The starting design was a nanobody (VHH) modelled against a DUF4186 domain-containing protein.

Target sequence: MTADDEQQWIAETLTRLQHSAFRAKFVLTDKDRAYARVKGKATIDRHAHEMLRERVGAAEPKNDGKQTPWRGHPVFTSQHATATCCRGCIEKWHHIPKGRELTEAEVNRLADLVMAWIERDLINHPAR

Starting binder sequence: EVQLVESGGGLVQAGGSLRLSCVASGIEDSDHYMAWYRQPPGNERDWVATIFRRFILYADSVKGRFTVSRDNAKNTLYLQMNSLEPEDTATYYCWDIWGDIWGQGTLVTVSS

This is the structural model for those sequences.
């Protein structure tokens, strides 16, 4: 997958997610935005990879259906908004089968989607 | 020390064109997502355009007249403004999305 193909996939996926009333309602809190800005892109990206790998990456993740907290980090909100919060959501929305470990390429792709959602939220909400 | 410096503003007749530049210094060579805003005299800042990853988004009021581009080698964001109208008179700012850093602005005055 080229860089242009990945960006196109991200754009199409974010558009599809907006058609879901549940997914479309998520927005970062002011506290989460401040945290993201203080930590910076590189740190939040690392957190996104770690959280995906650690919480949903295994073939049979613990706490099935409850792998991702609802709040406490901008990545968590983005995971719910992008349907990357559990293996069932990942299979339904992103067509990655449950029952096997996520590959590193799959983690990277999902992390890029999570980051793109956060970035769009930051664009729409300047701290001023 | 991260800084954004806008330039290219000035006085132009209605229907004219200007090209604004925003140079980023003190920022790493990584991808920086930047936006253009403008503040008309006596008004709040209005969003103009954003580069978001590989997408360029425009406010409806400038679509078709303004074009954003980027030169990553120079860490520079450009705003090409064509068919300028008096309503485009404003101080134009660039903004770094992640760093939440604003430039000092460059004034554009469009006279009839």
């Amino acid at each position: 997958m080229t860089a242009d193909d990945e960006q196109q996939w991200i754009a199409e996926t974010l558009t599809r997610l907006q058609h879901s009333a549940f997914r479309a309602k998520f927005v970062l809190t002011d506290k989460d935005r401040a945290y993201a800005r203080v930590k910076g892109k590189a740190t939040i990206d690392r957190h996104a990879h770690e959280m995906l790998r650690e919480r949903v990456g295994a073939a049979e993740p613990k706490n099935d259906g409850k792998q991702t907290p609802w709040r406490g980090h901008p990545v968590f909100t983005s995971q719910h908004a992008t349907a990357t919060c559990c293996r069932g959501c990942i299979e339904k929305w992103h067509h990655i089968p449950k029952g096997r470990e996520l590959t590193e390429a799959e983690v990277n792709r999902l992390a890029d989607l999570v980051m793109a959602w956060i970035e769009r939220d930051l664009i729409n909400h300047p701290a001023r | 020390e991260v800084q954004l410096v806008e330039s290219g503003g000035g006085l132009v007749q209605a229907g004219g064109s200007l090209r604004l530049s925003c140079v980023a210094s003190g920022i790493e060579d990584s991808d920086h997502y930047m936006a253009w805003y403008r503040q008309p005299p006596g008004n709040e800042r209005d969003w103009v355009a954003t580069i978001f990853r590989r997408f360029i988004l425009y406010a409806d009021s400038v679509k078709g007249r303004f074009t954003v581009s980027r030169d990553n080698a120079k860490n520079t964001l450009y705003l090409q403004m064509n068919s300028l109208e008096p309503e485009d008179t404003a101080t134009y700012y660039c903004w770094d999305i992640w760093g939440d850093i604003w430039g000092q602005g460059t004034l554009v005055t469009v006279s009839s």

All structures and binding effects reported here came from computation rather than measurement. Numbering is sequential along each chain and follows no antibody scheme. Every mutation was made in the binder.

The nanobody sat on a largely helical surface. In CDR3, Trp98 lay among target Ala36, Gly40, Lys41, Ile44, Met115, Glu119 and Leu122, while binder Trp95 and Ile97 met target Ile123. In CDR2, Phe52 covered an adjoining patch, and Arg53 and Arg54 paired with acidic target residues. Binder Tyr33, in CDR1, touched target Lys41, and framework Tyr37 touched target Pro126.

## Trial 1

The mutation p.Phe52Leu replaced a ring that rested against target Ala116, Glu119, Arg120 and Ile123. The variant was predicted to be less able to bind than the starting design, which remained the running best. It could not be placed reliably on the target; leucine may have covered this patch less well.

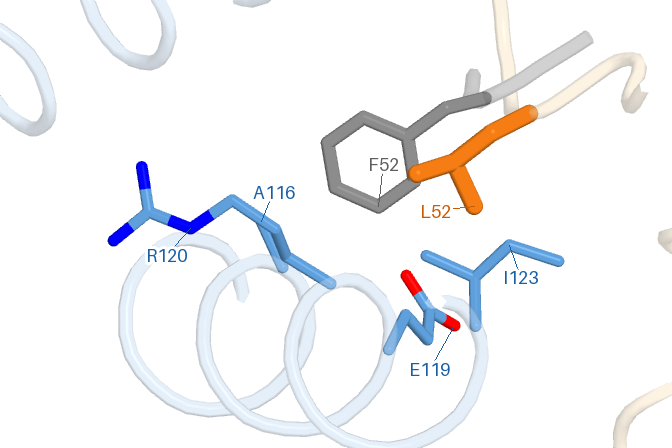
Close-up of p.Phe52Leu, with the old side chain gray, the new one orange, and target Ala116, Glu119, Arg120 and Ile123 blue. Throughout, dashed lines are the polar contacts of just the one model drawn; the description keeps to bonds found in a majority of the models.

## Trial 2

In p.Arg54Trp, an aromatic residue replaced an arginine that formed a salt bridge with target Asp4 and touched Gln7. The variant was expected to lose affinity and was dropped. Its position was uncertain, but loss of the charge pair was a plausible cause.

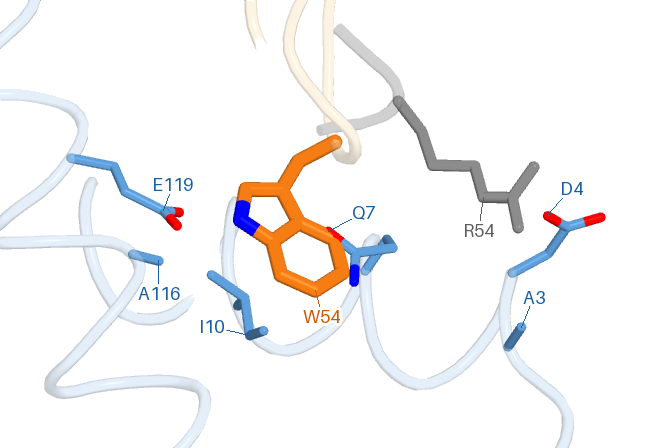
The p.Arg54Trp variant laid onto the earlier pose, near target Asp4, Gln7 and Ile10.

## Trial 3

The pair p.Arg53Val/p.Trp98Tyr altered two partners of target Glu119: the arginine formed a salt bridge with it, and the tryptophan a hydrogen bond. The computed effect on binding was unfavorable, and neither was kept. No dependable complex emerged, and the two contributions could not be separated.

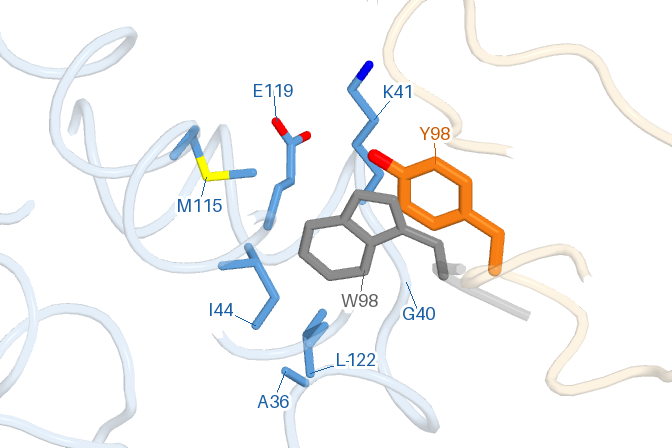
The p.Trp98Tyr site laid onto the earlier pose, near target Ile44, Met115, Glu119 and Leu122.

## Trial 4

With p.Phe52Asp, a short acidic side chain replaced the ring beside target Ala116, Glu119, Arg120 and Ile123. Introducing it gave a decline in predicted binding, and it was discarded. New contacts could not be assigned; aspartate offered little nonpolar surface and may have been repelled by target Glu119.

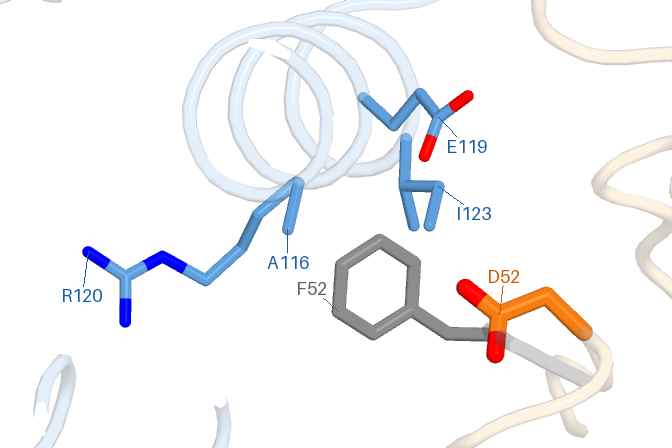
The p.Phe52Asp variant laid onto the earlier pose, near target Ala116, Glu119, Arg120 and Ile123.

## Trial 5

The pair p.Arg54Gln/p.Trp95Ile changed the arginine paired with target Asp4 and the tryptophan against target Ile123 and Pro126. It was predicted to leave the nanobody less able to bind and was not retained. The pose was unresolved, and lost charge, lost aromatic surface or both could have been responsible.

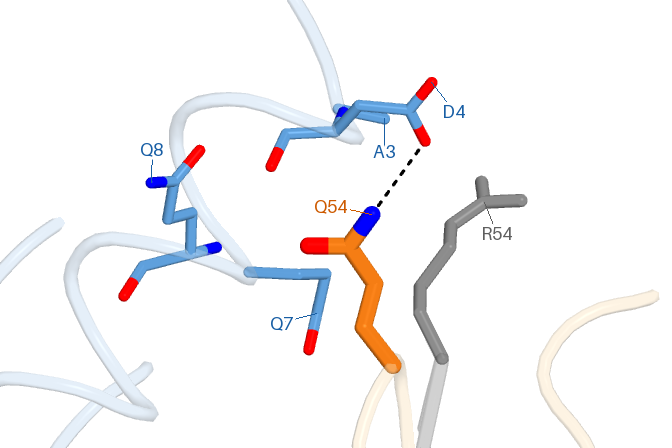
The p.Arg54Gln site with target Ala3, Asp4, Gln7 and Gln8.

## Trial 6

The mutation p.Trp95Glu replaced the indole that contacted target Ile123 and Pro126. The variant was expected to lose affinity and was set aside. Although its placement was unreliable, a carboxylate probably suited these nonpolar residues poorly.

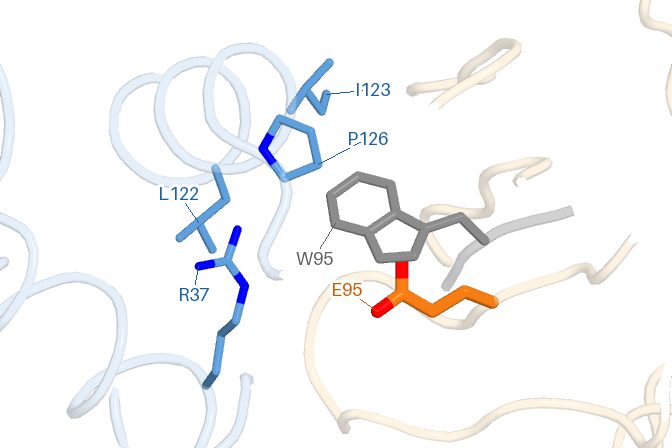
The p.Trp95Glu site with target Arg37, Leu122, Ile123 and Pro126.

## Trial 7

In p.Arg53Ile, a branched hydrophobic residue replaced the arginine that touched target Ala116 and paired with Glu119. The modelled effect on binding was unfavorable, and the mutation was dropped. No trustworthy pose was obtained, but the result suggested that the positive charge mattered.

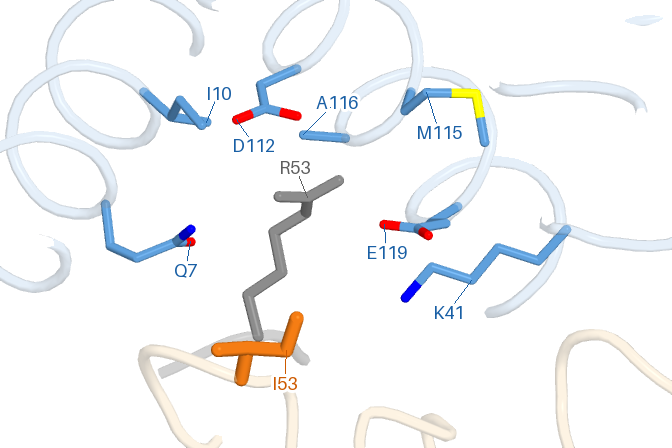
The p.Arg53Ile variant laid onto the earlier pose, near target Asp112, Ala116 and Glu119.

## Trial 8

The pair p.Phe52His/p.Phe55Tyr made two rings more polar, the first on the target patch around Arg120 and the second against target Ala11. Introducing both lowered predicted binding, so the starting design stood. The uncertain model could not show which ring accounted for this.

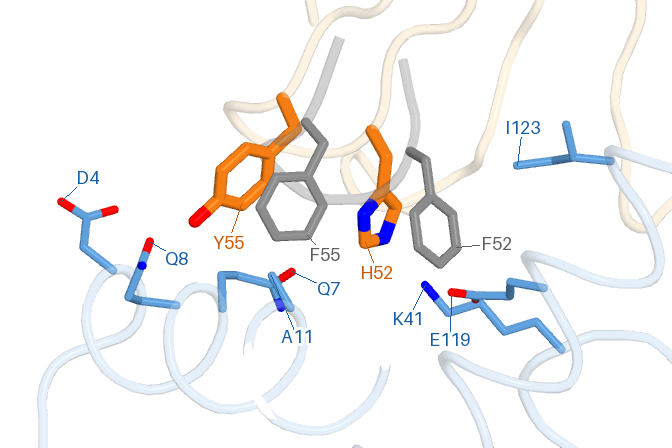
The p.Phe52His/p.Phe55Tyr sites with target Gln7, Ala11, Glu119 and Ile123.

## Trial 9

The mutation p.Tyr33Leu exchanged the CDR1 ring that leaned on target Lys41 for a smaller aliphatic group. The variant was predicted to be far better able to bind and became the running best.

Leu33 made no persistent target contact, but binder Arg53 gained a hydrogen bond to target Gln7 and a salt bridge with target Asp112. Removing the bulky ring may have let CDR2 settle more favorably.

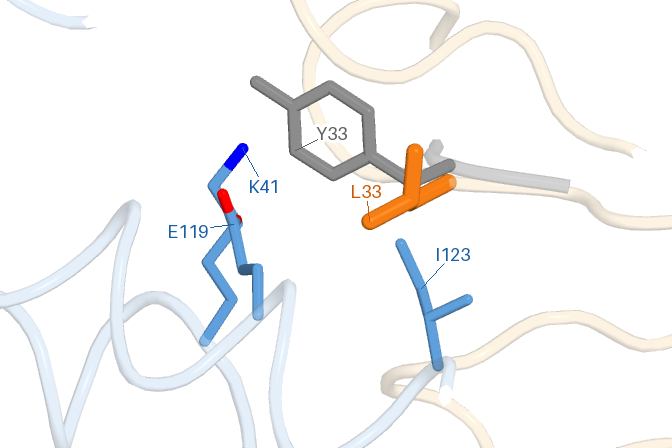
The p.Tyr33Leu site with target Lys41, Glu119 and Ile123.

## Trial 10

On the Leu33 background, p.Leu57Val shortened a CDR2 residue that had no stable contact with the target. The variant was expected to lose affinity and was not kept.

Val57 likewise made no lasting contact. Binder Arg53 traded its hydrogen bond to target Gln7 for one to the backbone of target Asp112. Binder Asp31 gained a backbone hydrogen bond to target Lys41, and binder Phe55 reached target Gln7. These mixed changes did not explain the decline.

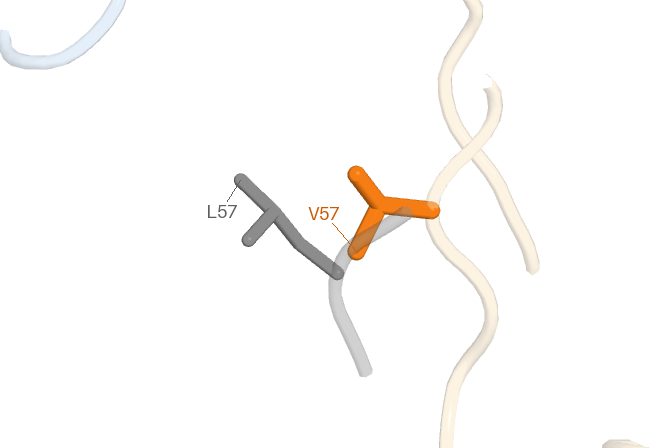
The p.Leu57Val site, with no target residue close enough to draw.

## Trial 11

The pair p.Phe52Leu/p.Phe55Ile replaced the rings lying on the target's Arg120 patch and on its Ala11, respectively. The computed effect on binding was strongly unfavorable, and both were discarded. No reliable pose was found; hydrophobicity alone apparently could not stand in for at least one of the rings.

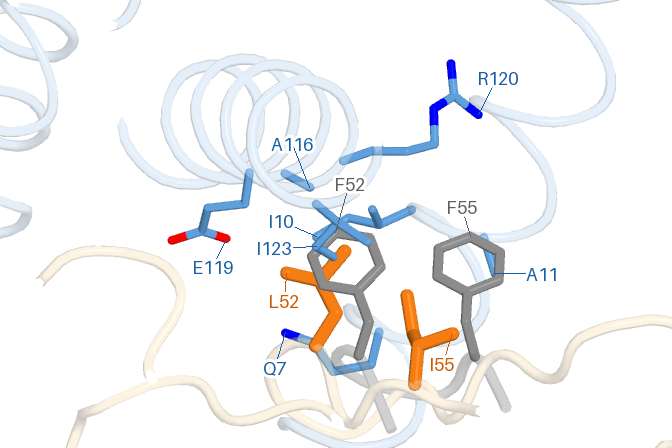
The p.Phe52Leu/p.Phe55Ile sites with target Ala11, Ala116, Arg120 and Ile123.

## Trial 12

With p.Leu33Pro, proline replaced a leucine that lacked a consistent target partner. Introducing it gave essentially no shift in predicted binding, and Leu33 was retained. Pro33 touched target Glu119. The similar showing of two smaller residues suggested that the absence of tyrosine mattered more than any particular contact.

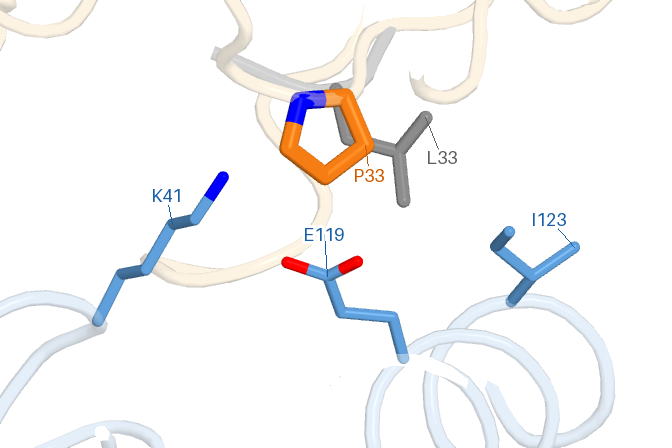
The p.Leu33Pro site with target Lys41, Glu119 and Ile123.

## Trial 13

The mutation p.Phe52Met put a flexible chain in place of the ring on target Ala116, Glu119, Arg120 and Ile123. The variant was predicted to be far less able to bind and was dropped. Its contacts were indeterminate, but methionine may have lacked the flat surface that supported this pose.

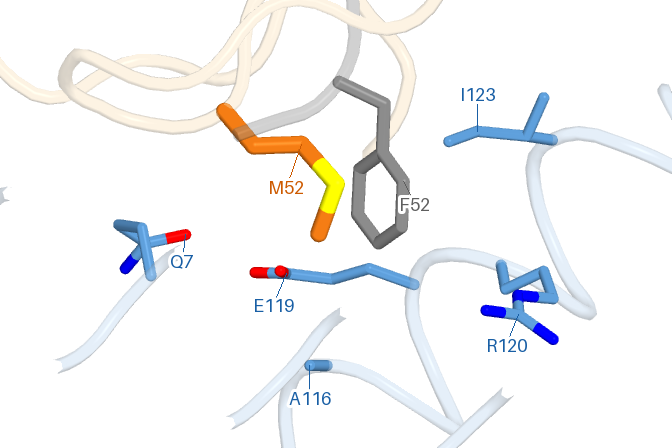
The p.Phe52Met site with target Ala116, Glu119, Arg120 and Ile123.

## Trial 14

The pair p.Arg53Ser/p.Phe55Ile removed an arginine that now engaged target Gln7, Asp112, Ala116 and Glu119, along with the ring on target Ala11. The variant was expected to lose much affinity and was not retained. It could not be positioned with confidence. Loss of the salt bridges was a plausible contributor, although neither mutation was tested alone.

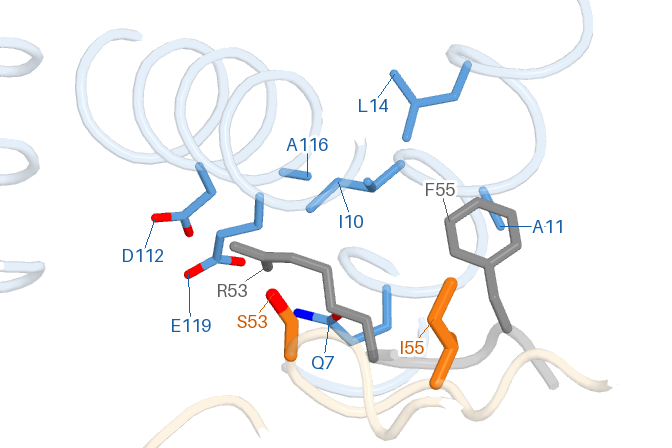
The p.Arg53Ser/p.Phe55Ile sites with target Gln7, Ala11, Asp112 and Glu119.

## Trial 15

In p.Leu33Tyr/p.Trp98Asn, tyrosine replaced a leucine with no regular target contact, and asparagine replaced the tryptophan lodged among target Ile44, Met115, Glu119 and Leu122. The modelled effect on binding was strongly unfavorable, and neither was kept. The geometry was uncertain. Reversing the earlier gain and removing the indole could both have contributed.

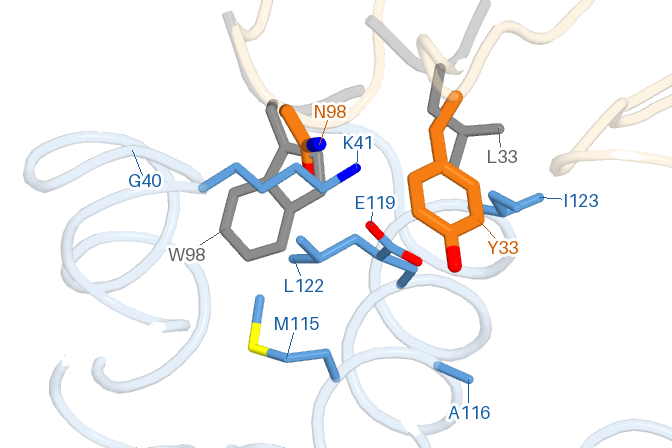
The p.Leu33Tyr/p.Trp98Asn variant laid onto the earlier pose, near target Lys41, Met115, Glu119 and Leu122.

## Trial 16

The mutation p.Phe52Ile substituted a β-branched residue for the ring contacting target Ala116, Glu119, Arg120 and Ile123. Introducing it brought a large decline in predicted binding, and it was discarded. No credible placement resulted. Like leucine and methionine, isoleucine seemed unable to reproduce the ring's fit.

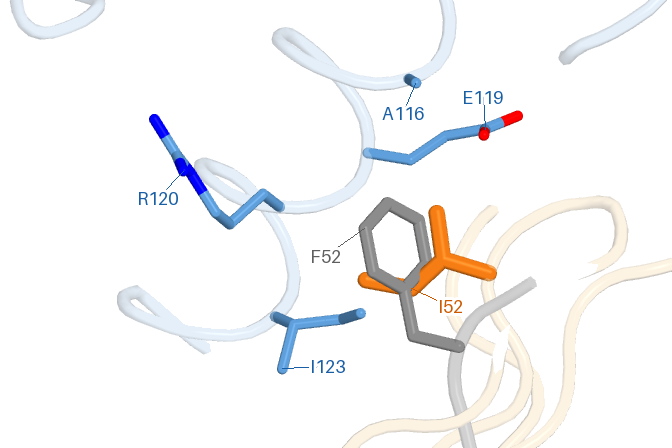
The p.Phe52Ile site with target Ala116, Glu119, Arg120 and Ile123.

## Trial 17

With p.Ile97Val, a CDR3 side chain against target Leu122 and Ile123 lost a methyl group. The variant was predicted to be better able to bind and became the running best, carrying Leu33 and Val97.

Val97 kept both contacts and added a backbone hydrogen bond to target Arg37. The smaller side chain may have allowed the loop to approach more closely.

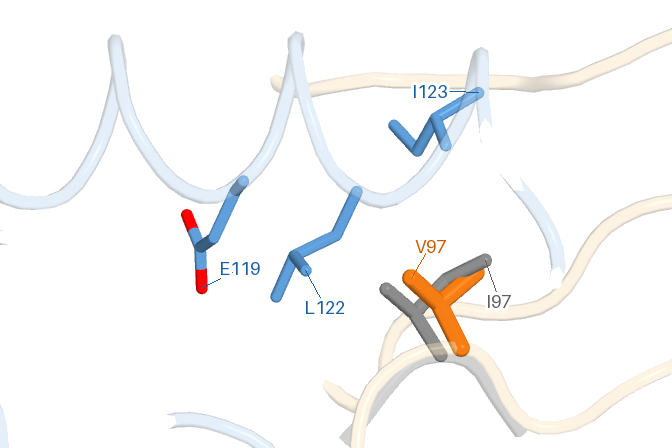
The p.Ile97Val site with target Glu119, Leu122 and Ile123.

## Trial 18

The mutation p.Leu57Glu placed a negative charge where leucine had made no sustained target contact. The variant was expected to lose affinity, and the running best was unchanged.

Glu57 formed a salt bridge with target Arg120, and binder Arg53 came to rest against target Gln7. These gains did not account for the result; the ion pair may not have repaid the cost of desolvation in this pose.

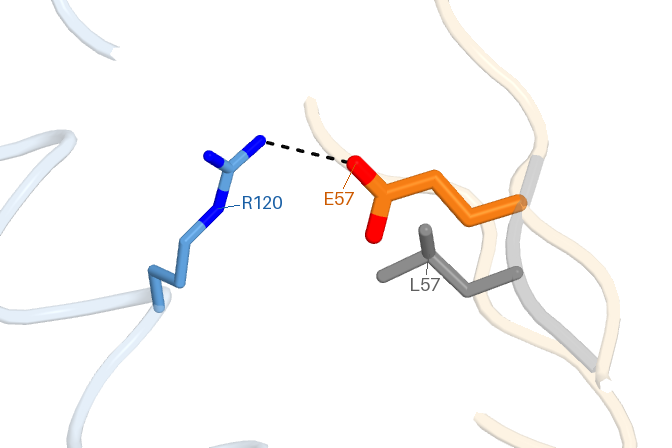
The p.Leu57Glu site with target Arg120.

## Trial 19

The pair p.Phe52Gly/p.Leu57Glu removed the ring on target Ala116, Glu119, Arg120 and Ile123 and put glutamate in place of the unengaged leucine. The computed effect on binding was favorable, and the variant became the running best.

The pose shifted. Gly52 only grazed target Gln7, while Glu57 paired with target Arg120. Binder Trp47 met target Ile123, and binder Asp31 gained a backbone hydrogen bond to target Lys41. Binder Arg53 formed a salt bridge with target Glu6, giving up its earlier hydrogen bond to Gln7 and its contacts with Ala116 and Glu119.

Comparison with trial 18 indicated that glycine helped when Glu57 was present, perhaps by making room for the new pose. Glycine was not tested without Glu57.

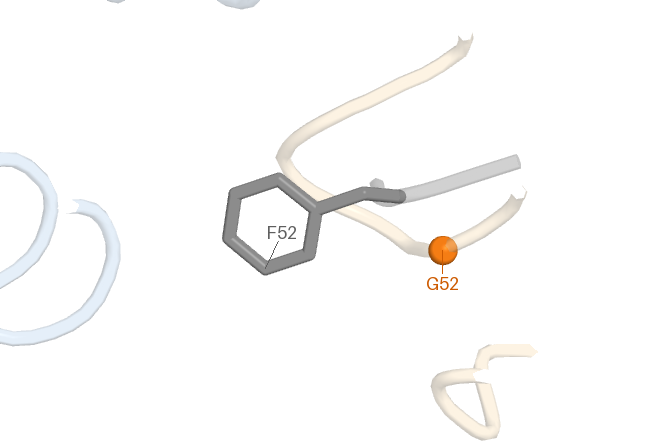
The p.Phe52Gly site, with the old binder laid onto the new pose and no target residue close enough to draw.

## The resulting design

The best design overall carried p.Tyr33Leu/p.Phe52Gly/p.Leu57Glu/p.Ile97Val. It was predicted to bind far better than the starting design, and its interface was modelled with confidence.

Final binder sequence: EVQLVESGGGLVQAGGSLRLSCVASGIEDSDHLMAWYRQPPGNERDWVATIGRRFIEYADSVKGRFTVSRDNAKNTLYLQMNSLEPEDTATYYCWDVWGDIWGQGTLVTVSS

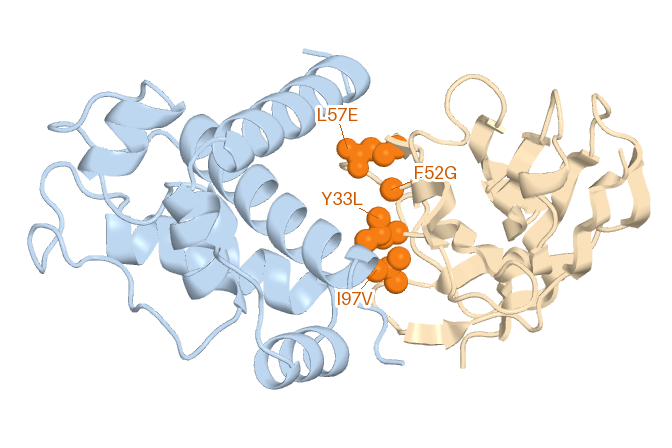
The whole final complex, with the target pale blue, the binder pale orange and the side chains that differ from the start as orange spheres.

## What the predictions favored

The predictions favored a hydrophobic core built on CDR3. Binder Trp98 filled the site lined by target Ile44, Met115, Ile118 and Leu122 and hydrogen-bonded to Glu119. Binder Trp95 and Val97, supported by Leu33, Tyr37, Trp47, Thr50 and Trp102, covered the surface around target Ile123 and Pro126.

Complementary charges surrounded this core. In the final model, binder Arg53 paired with target Glu6 and Asp112, and binder Arg54 with target Asp45, Asp112 and Glu119. Binder Asp29 and Glu57 paired with target Lys41 and Arg120, respectively, and binder Phe55 lay against target Leu14, Ala116 and Arg120. Every variant that replaced binder Arg53, Arg54, Phe55, Trp95 or Trp98 had weaker predicted binding, although Phe55 and Trp98 were changed only alongside other residues.

Smaller side chains were favored at two binder positions: leucine or proline over tyrosine at 33, and valine over isoleucine at 97. Binder positions 52 and 57 were best considered together. With Leu57, the predictions favored Phe52 and argued against aliphatic or acidic replacements; with Phe52, they argued against valine or glutamate at 57. The most favored combination was Gly52 with Glu57, in a shifted pose.